# Side-chain swaps in a minibinder against Alphabaculovirus p10

The target was p10 from Alphabaculovirus, with this sequence: MSQNILLLIRADIQAVSQKVDVLQSSVDDVRANLPDVTELNEKLDAQSASLATLQTAVDAITDILNPEIPEIPEVPDVPDVPLRKKKSSPK

The starting design was a 77-residue minibinder: SMVPELMDDITRLFRRLVRTRRESRGVSPKRSREVKRYLRIAASLFARALKAAGGRPSRRERRRLKRYIRVSRRLAQ

Co-folded model of the target and the binder:
């Protein structure tokens, strides 16, 4: 039963991966042709802090699959980290 | 079972999308919106793989999935 569903999921992953390849090439082309990237780099730097948080969240997915990976990343998880851990939150 | 391999594949896909989003931001708003759509699709694929693995994801797994969806939304902004 689950084999058919898993094969469908694999096919969807492959389809999305192909689209990401195309997107990445398109992004590379746009960046290569930019006449002035200084202002864009400043915006990208501001967004990089948010992306670092997103990278931590992606690694947290890996934690679900591989519990050996540290649960608390050096960069804070997305703000949805439960601040309501009411369990003696003094720490 | 294929589930661990699918989860690894989806995780790699998320990492690629995060990188592509970072490189597209401020350069191509159209491409950034396309990455947002694919991040949401990747989160849905994760949920489908979890459901296929046990038919019922744990509360912990559902919380992780909700975080991925929320993260995908923030990335797209």
């Amino acid at each position: 039963m689950s084999q058919n569903i898993l094969l469908l999921i694999r096919a969807d992953i492959q389809a999305v991966s192909q689209k990401v390849d195309v997107l990445q090439s398109s992004v590379d082309d746009v960046r290569a042709n930019l006449p002035d990237v200084t202002e864009l780099n400043e915006k990208l730097d501001a967004q990089s802090a948010s992306l670092a948080t997103l990278q931590t969240a992606v690694d947290a997915i890996t934690d679900i699959l591989n519990p050996e990976i540290p649960e608390i990343p050096e960069v804070p998880d997305v703000p949805d980290v439960p601040l309501r851990k009411k369990k003696s939150s003094p720490k | 079972s294929m589930v661990p391999e699918l989860m690894d594949d989806i995780t790699r896909l998320f990492r690629r999308l995060v990188r592509t989003r970072r490189e597209s931001r401020g350069v191509s708003p159209k491409r950034s919106r396309e990455v947002k759509r694919y991040l949401r699709i990747a989160a849905s694929l994760f949920a489908r793989a979890l459901k296929a693995a046990g038919g019922r994801p744990s509360r912990r797994e559902r919380r992780r999935l909700k975080r991925y969806i929320r993260v995908s939304r923030r990335l797209a902004q």

Every structure and every change in binding described here came from computation, and none from measurement.

Trial 1. The binder swaps R31K and A76E gave a better predicted binder than the starting design. On the binder's second helix, R31 had rested against target L23, S26 and V27 and formed a hydrogen bond with S26. Lysine, still positive but with a smaller tip, kept that bond and the contacts with L23 and V27 as the binder shifted on the target. Position 76, on the third helix, had no lasting contact with the target before or after. The contacts did not explain the gain, and neither swap could be credited alone. The pair became the baseline, the design on which the next trial was built and against which it was judged.

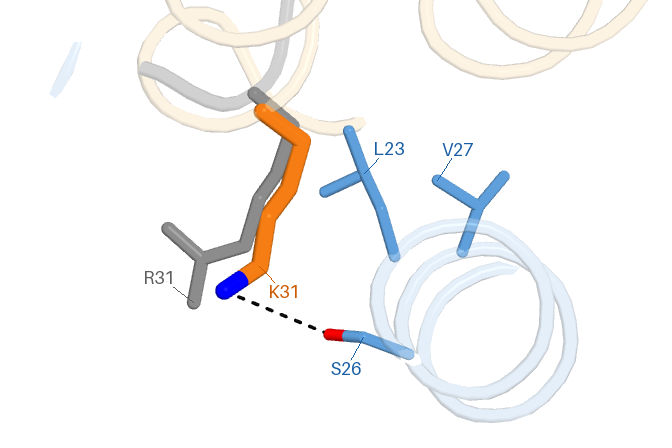
R31K beside target L23, S26 and V27, with the old binder laid onto the new pose, the old side chain gray, the new one orange and target residues blue. Only one of the repeated predictions is pictured each time, with dashes for its possible hydrogen bonds; the description keeps to bonds found in a majority of the models.

Trial 2. With S24A and E34Q, the design ranked higher. Position 24, on the binder's first helix, lay against target V27 as either serine or alanine, and position 34, on the second, stayed against target L23. Removing a hydroxyl beside a valine and a charge beside a leucine may have suited this nonpolar patch, although the two effects were not separated. The pose moved, and binder R16 lost its contact with target V20. Both swaps were carried forward.

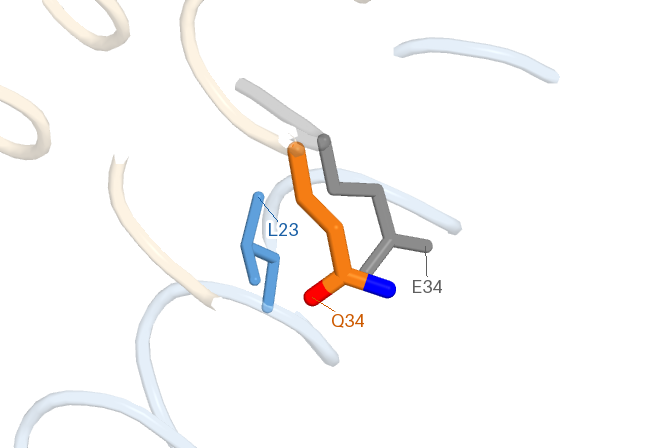
E34Q on the binder, next to target L23.

Trial 3. L6F together with I10A was predicted to diminish binding greatly. On the first helix, binder L6 had nestled among target L6, I9, R10 and I13, while binder I10, one turn along, also met I13. The variant could not be placed reliably on the target, so there were no new contacts to read. A rigid ring may have crowded the first site, or alanine may have left a hollow at the second. The baseline stayed as it was.

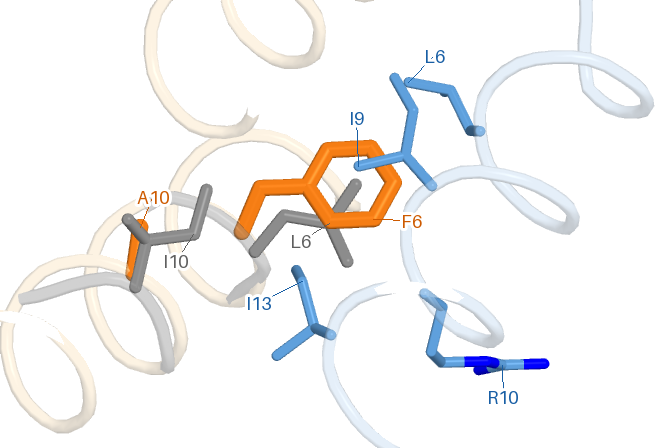
L6F and I10A, with the variant laid onto the earlier design's pose, near target L6, I9, R10 and I13.

Trial 4. The single swap V35A was predicted to boost binding. Valine on the binder's second helix had sat against target L23, which alanine only grazed. The binder settled into a new position, however, and gained two contacts: its T20 reached target L23, and its Y38 reached target V20. Trimming the branched side chain plausibly let the surrounding residues come closer, so that giving up some contact at one position improved the fit of others. A35 joined the baseline.

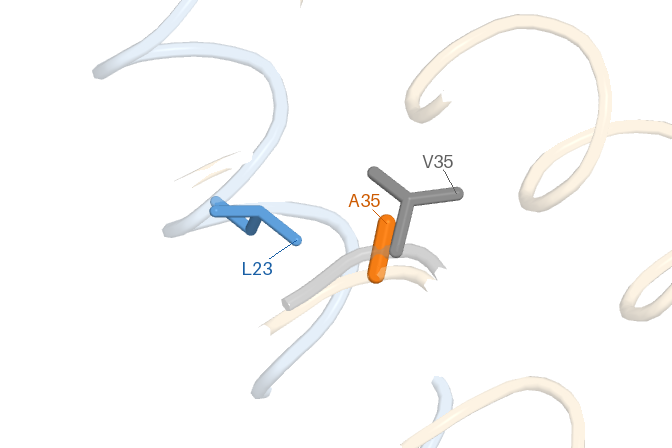
V35A on the binder, facing target L23.

Trial 5. Combining L6Q with L17F made a far poorer predicted binder. Both leucines belonged to the binder's first helix, where L6 had contacted target L6, I9, R10 and I13, and L17 had covered target V20. No dependable model of the new complex emerged. Glutamine would have brought a polar amide into largely greasy surroundings, and phenylalanine would have needed more room over the valine, so either could have been responsible. Neither swap was kept.

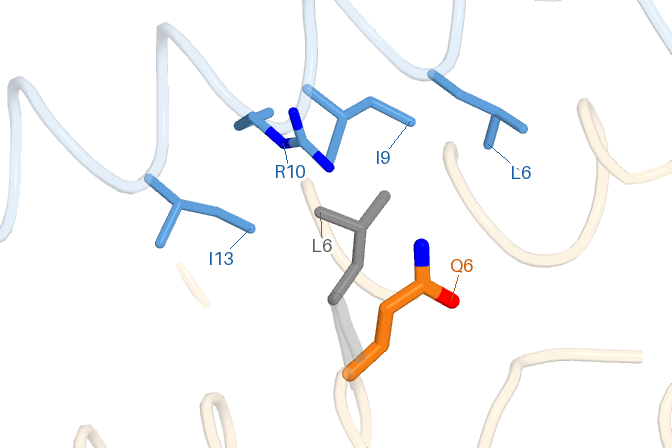
L6Q among target L6, I9, R10 and I13, with the variant laid onto the earlier design's pose.

Trial 6. V27I and A52W were predicted to be tolerated, ranking about level with the baseline. At the end of the first helix, binder V27 had touched target V30, R31 and L34, and isoleucine kept only the first two. On the second helix, A52 had met target L6, whereas the much larger tryptophan lay against target I5. Binder E23 also stopped resting against target R31. The extra bulk rearranged contacts without a net benefit, and the baseline was retained.

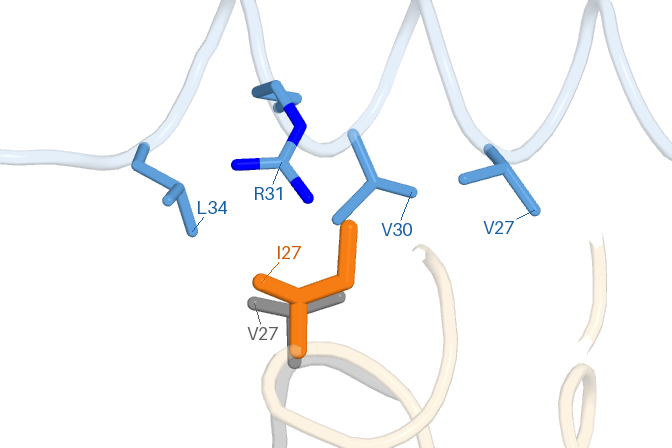
Binder V27I with target V27, V30, R31 and L34.

Trial 7. The design carrying M2F and A52Y ranked far lower. In the binder's opening loop, flexible M2 had spanned target L6, L7 and R10, but phenylalanine reached only the two leucines. Tyrosine at position 52 traded target L6 for I5. The pose shifted, separating binder V3 from target L6 and breaking the salt bridge between binder E5 and target R10, though binder E23 gained one with target R31. Two new rings at the same end of the interface may have been too much to accommodate together. The pair was dropped.

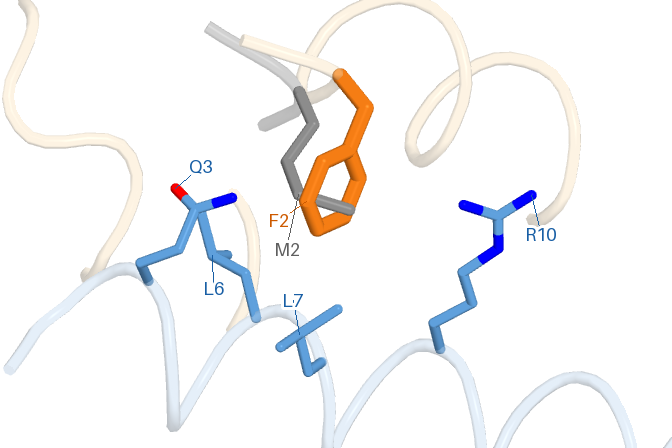
M2F alongside target Q3, L6, L7 and R10.

Trial 8. E23I with A24D was predicted to be severely damaging. On the first helix, binder E23 had sat near the like charge of target D28, but it had also hydrogen-bonded to target Q24 and made both a backbone hydrogen bond and a packing contact with target R31. Isoleucine lay against target V27 and R31 and made neither bond. Aspartate at position 24 put a charge against the nonpolar target V27. In the altered pose, binder T20 gained contact with that valine but lost its hydrogen bond to target Q24, which now bonded to binder R16. Lost polar contacts, an awkwardly placed charge, or both probably outweighed any relief from repulsion. The baseline stood.

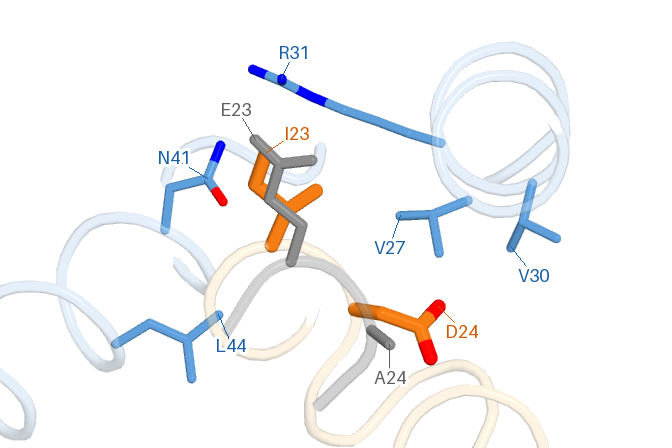
E23I and A24D, with the old binder laid onto the new pose, shown with target V27, V30, R31, N41 and L44.

Trial 9. After the swaps I10L and A53Y, the design was predicted to bind worse. Leucine at binder position 10 still met target I13, as isoleucine had, and position 53 on the second helix made no consistent target contact in either form. The binder did move, perhaps because of leucine's different branching or tyrosine's bulk, but the contacts left the loss unexplained. Both swaps were set aside.

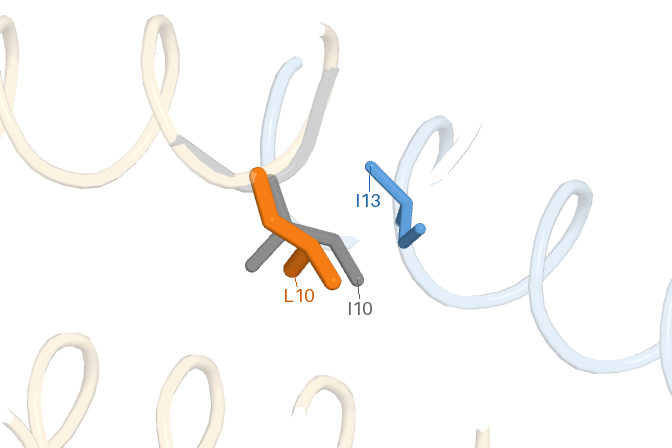
I10L next to target I13, with the old binder laid onto the new pose.

Trial 10. R16K and K66R were predicted to be advantageous. Lysine on the first helix preserved the arginine's hydrogen bond to target S17 and its salt bridge with target D21, while position 66 on the third helix had no steady partner on the target either way. The differences appeared nearer the binder's N terminus, where D9 gained a salt bridge with target R10 and a hydrogen bond to target Q14. Binder E5 went from a salt bridge with R10 to simply leaning on it, and binder V3 and L6 both lost contact with target L6. The new polar contacts may have supplied the gain, though how either swap brought them about was unclear. Both swaps entered the baseline.

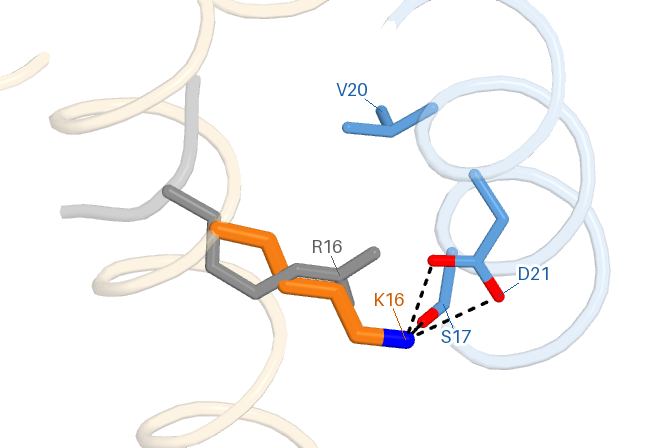
R16K with target S17, V20 and D21.

Trial 11. Q34E and A52Y left predicted binding about the same. Glutamate, the original residue at binder position 34, touched target L23 just as glutamine had. Tyrosine at position 52 gave up alanine's contact with target L6 for contacts with I5 and I9. Unless the swaps offset each other, this suggested that the tyrosine alone did not account for the large loss in trial 7, although the baseline had changed since then. Neither was adopted.

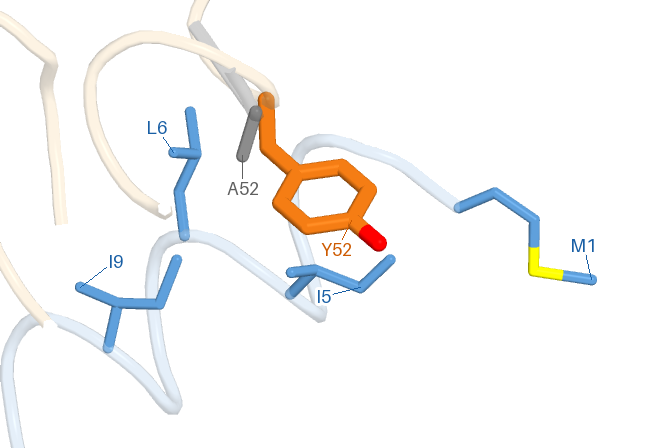
A52Y near target M1, I5, L6 and I9.

Trial 12. A variant with Q34P and I41M, both on the second helix, ranked roughly even with the baseline. Proline maintained the contact with target L23, and methionine, like isoleucine, only brushed target V16. Nearby, binder K31 lost its contacts with target L23 and V30. Proline lacks the backbone hydrogen that helps hold a helix together, but a location early in the helix may have limited the cost. The baseline was unchanged.

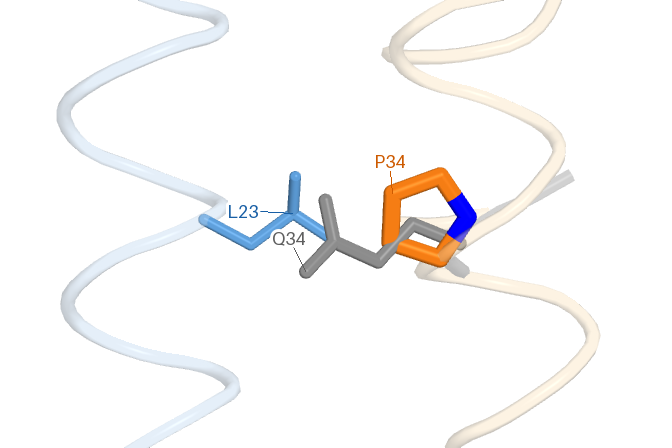
Q34P on the binder, beside target L23.

Trial 13. With L13K and T20M, the design was predicted to bind far worse. In the middle of the first helix, binder L13 had fitted against target I13, V16 and S17, while T20 had touched target L23 and hydrogen-bonded to Q24. The variant's position on the target was too uncertain to assign contacts. Lysine would have carried a charge into a mostly nonpolar site, and methionine would have replaced a small hydrogen-bonding residue with a long one lacking the hydroxyl. Either might have spoiled the fit, and both were discarded.

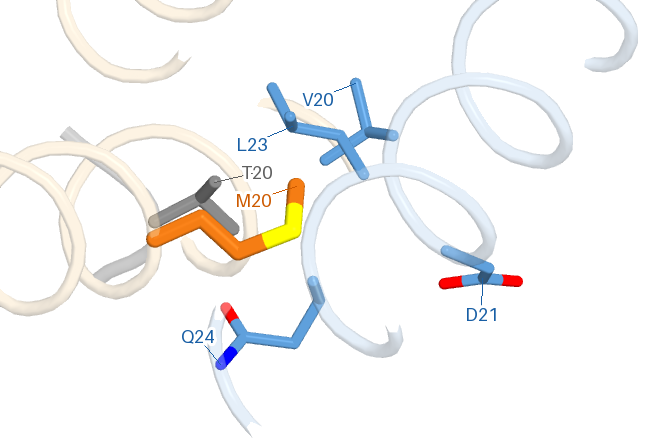
T20M by target V20, D21, L23 and Q24, with the variant laid onto the earlier design's pose.

Trial 14. M2F paired with R56Q was predicted to be neutral. This time phenylalanine retained all of methionine's partners, target L6, L7 and R10, and binder E5 exchanged its packing against R10 for a salt bridge. In the loop after the second helix, R56 had skimmed target L6, and glutamine skimmed Q3 and L6. Each aromatic swap from trial 7 had now been tolerated without the other, which fitted the idea of joint crowding, though the different baseline and companion swaps left it unproven. The pair was not carried forward.

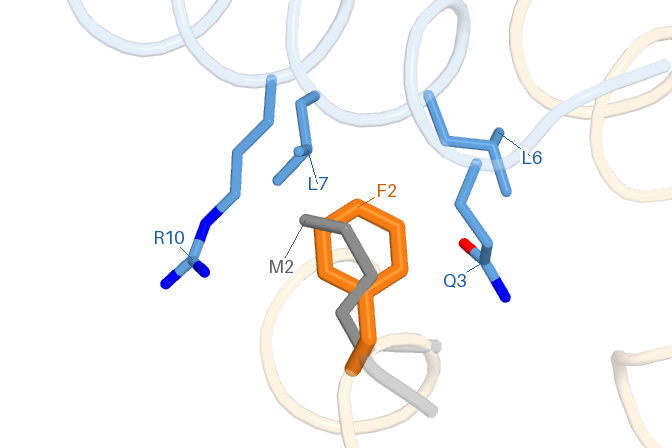
M2F in the binder's opening loop, with target Q3, L6, L7 and R10.

Trial 15. V3I and I41Q made no appreciable difference to the ranking. At the start of the first helix, V3 had no lasting target contact in this baseline, and isoleucine only just reached target L6. Binder M2 lost its contact with target R10. Glutamine at position 41 remained at the fringe of target V16, suggesting that this position did not need to be nonpolar. The baseline was kept.

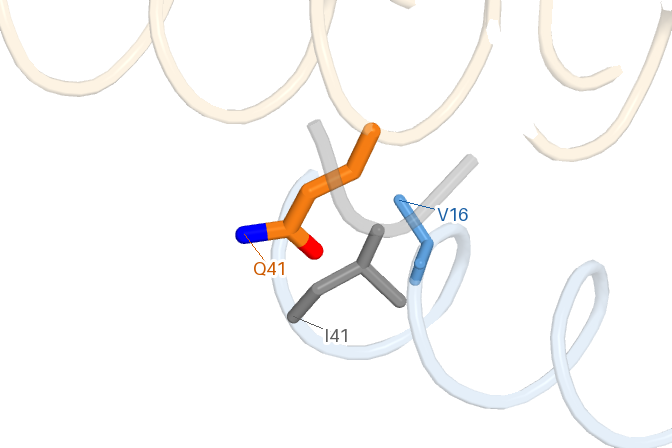
I41Q on the binder, near target V16.

Trial 16. I41Y, made alone, produced a poorer predicted binder. Where isoleucine on the second helix had scarcely reached target V16, tyrosine pressed against it, so the added contact did not itself explain the loss. Flexible methionine and glutamine had been tolerated here in paired swaps, and one possible reading was that a large, rigid ring fitted this edge less well. The swap was not kept.

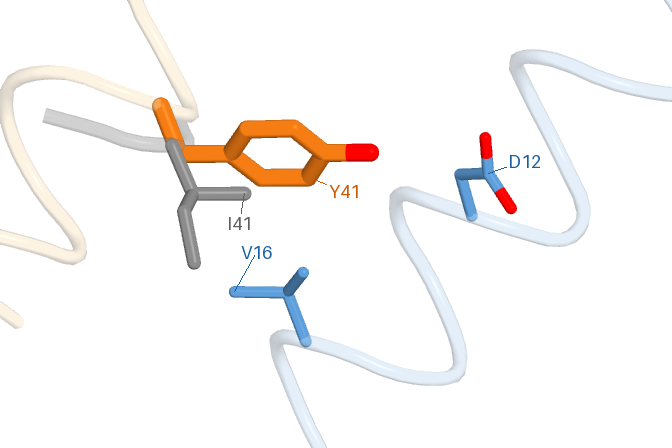
I41Y with target D12 and V16.

The best design overall was the baseline set in trial 10. It carried R16K, S24A, R31K, E34Q, V35A, K66R and A76E, ranked far higher than the start, and had a confidently predicted interface.

Its sequence was: SMVPELMDDITRLFRKLVRTRREARGVSPKKSRQAKRYLRIAASLFARALKAAGGRPSRRERRRLRRYIRVSRRLEQ

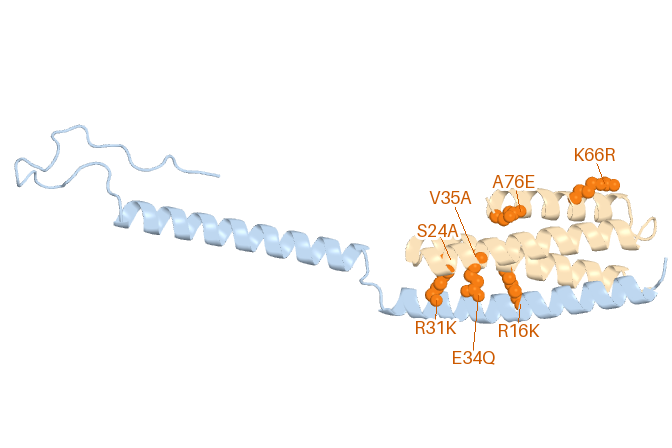
The whole final complex, with the target pale blue, the binder pale orange and the side chains that differ from the start as orange spheres.

Against this target, the predictions favored two binder helices laid along a mostly nonpolar stripe of the p10 helix. On the first, medium-sized aliphatic side chains formed the core: binder L6 against target R10, I10 against target I13, L13 against target I13 and V16, and L17 against target V20. Binder M2 and V27 covered the two ends. From the second helix, binder Y38 met target K19, V20 and L23, and binder L45 met target D12 and I13. Near target L23 and V27, the favored residues were small or uncharged. The evidence was clearest for alanine at binder position 35, since A24 and Q34 arrived together and position 34 later accepted other residues.

Beside that stripe, the favored design offered complementary polar groups. Acidic binder D9 paired with target R10 and Q14, and basic binder K16 with target S17 and D21. Binder T20 and E23 hydrogen-bonded to target Q24, and binder K31 to target S26.

The predictions disfavored tyrosine at binder position 41 and aromatic rings at positions 2 and 52 together. They also argued against polar or charged residues at binder positions 6 and 13, a negative charge at 24, marked changes of size at 6, 10 and 17, and removal of the hydrogen-bonding groups at 20 and 23, although each of those cautions rested on swaps made in pairs.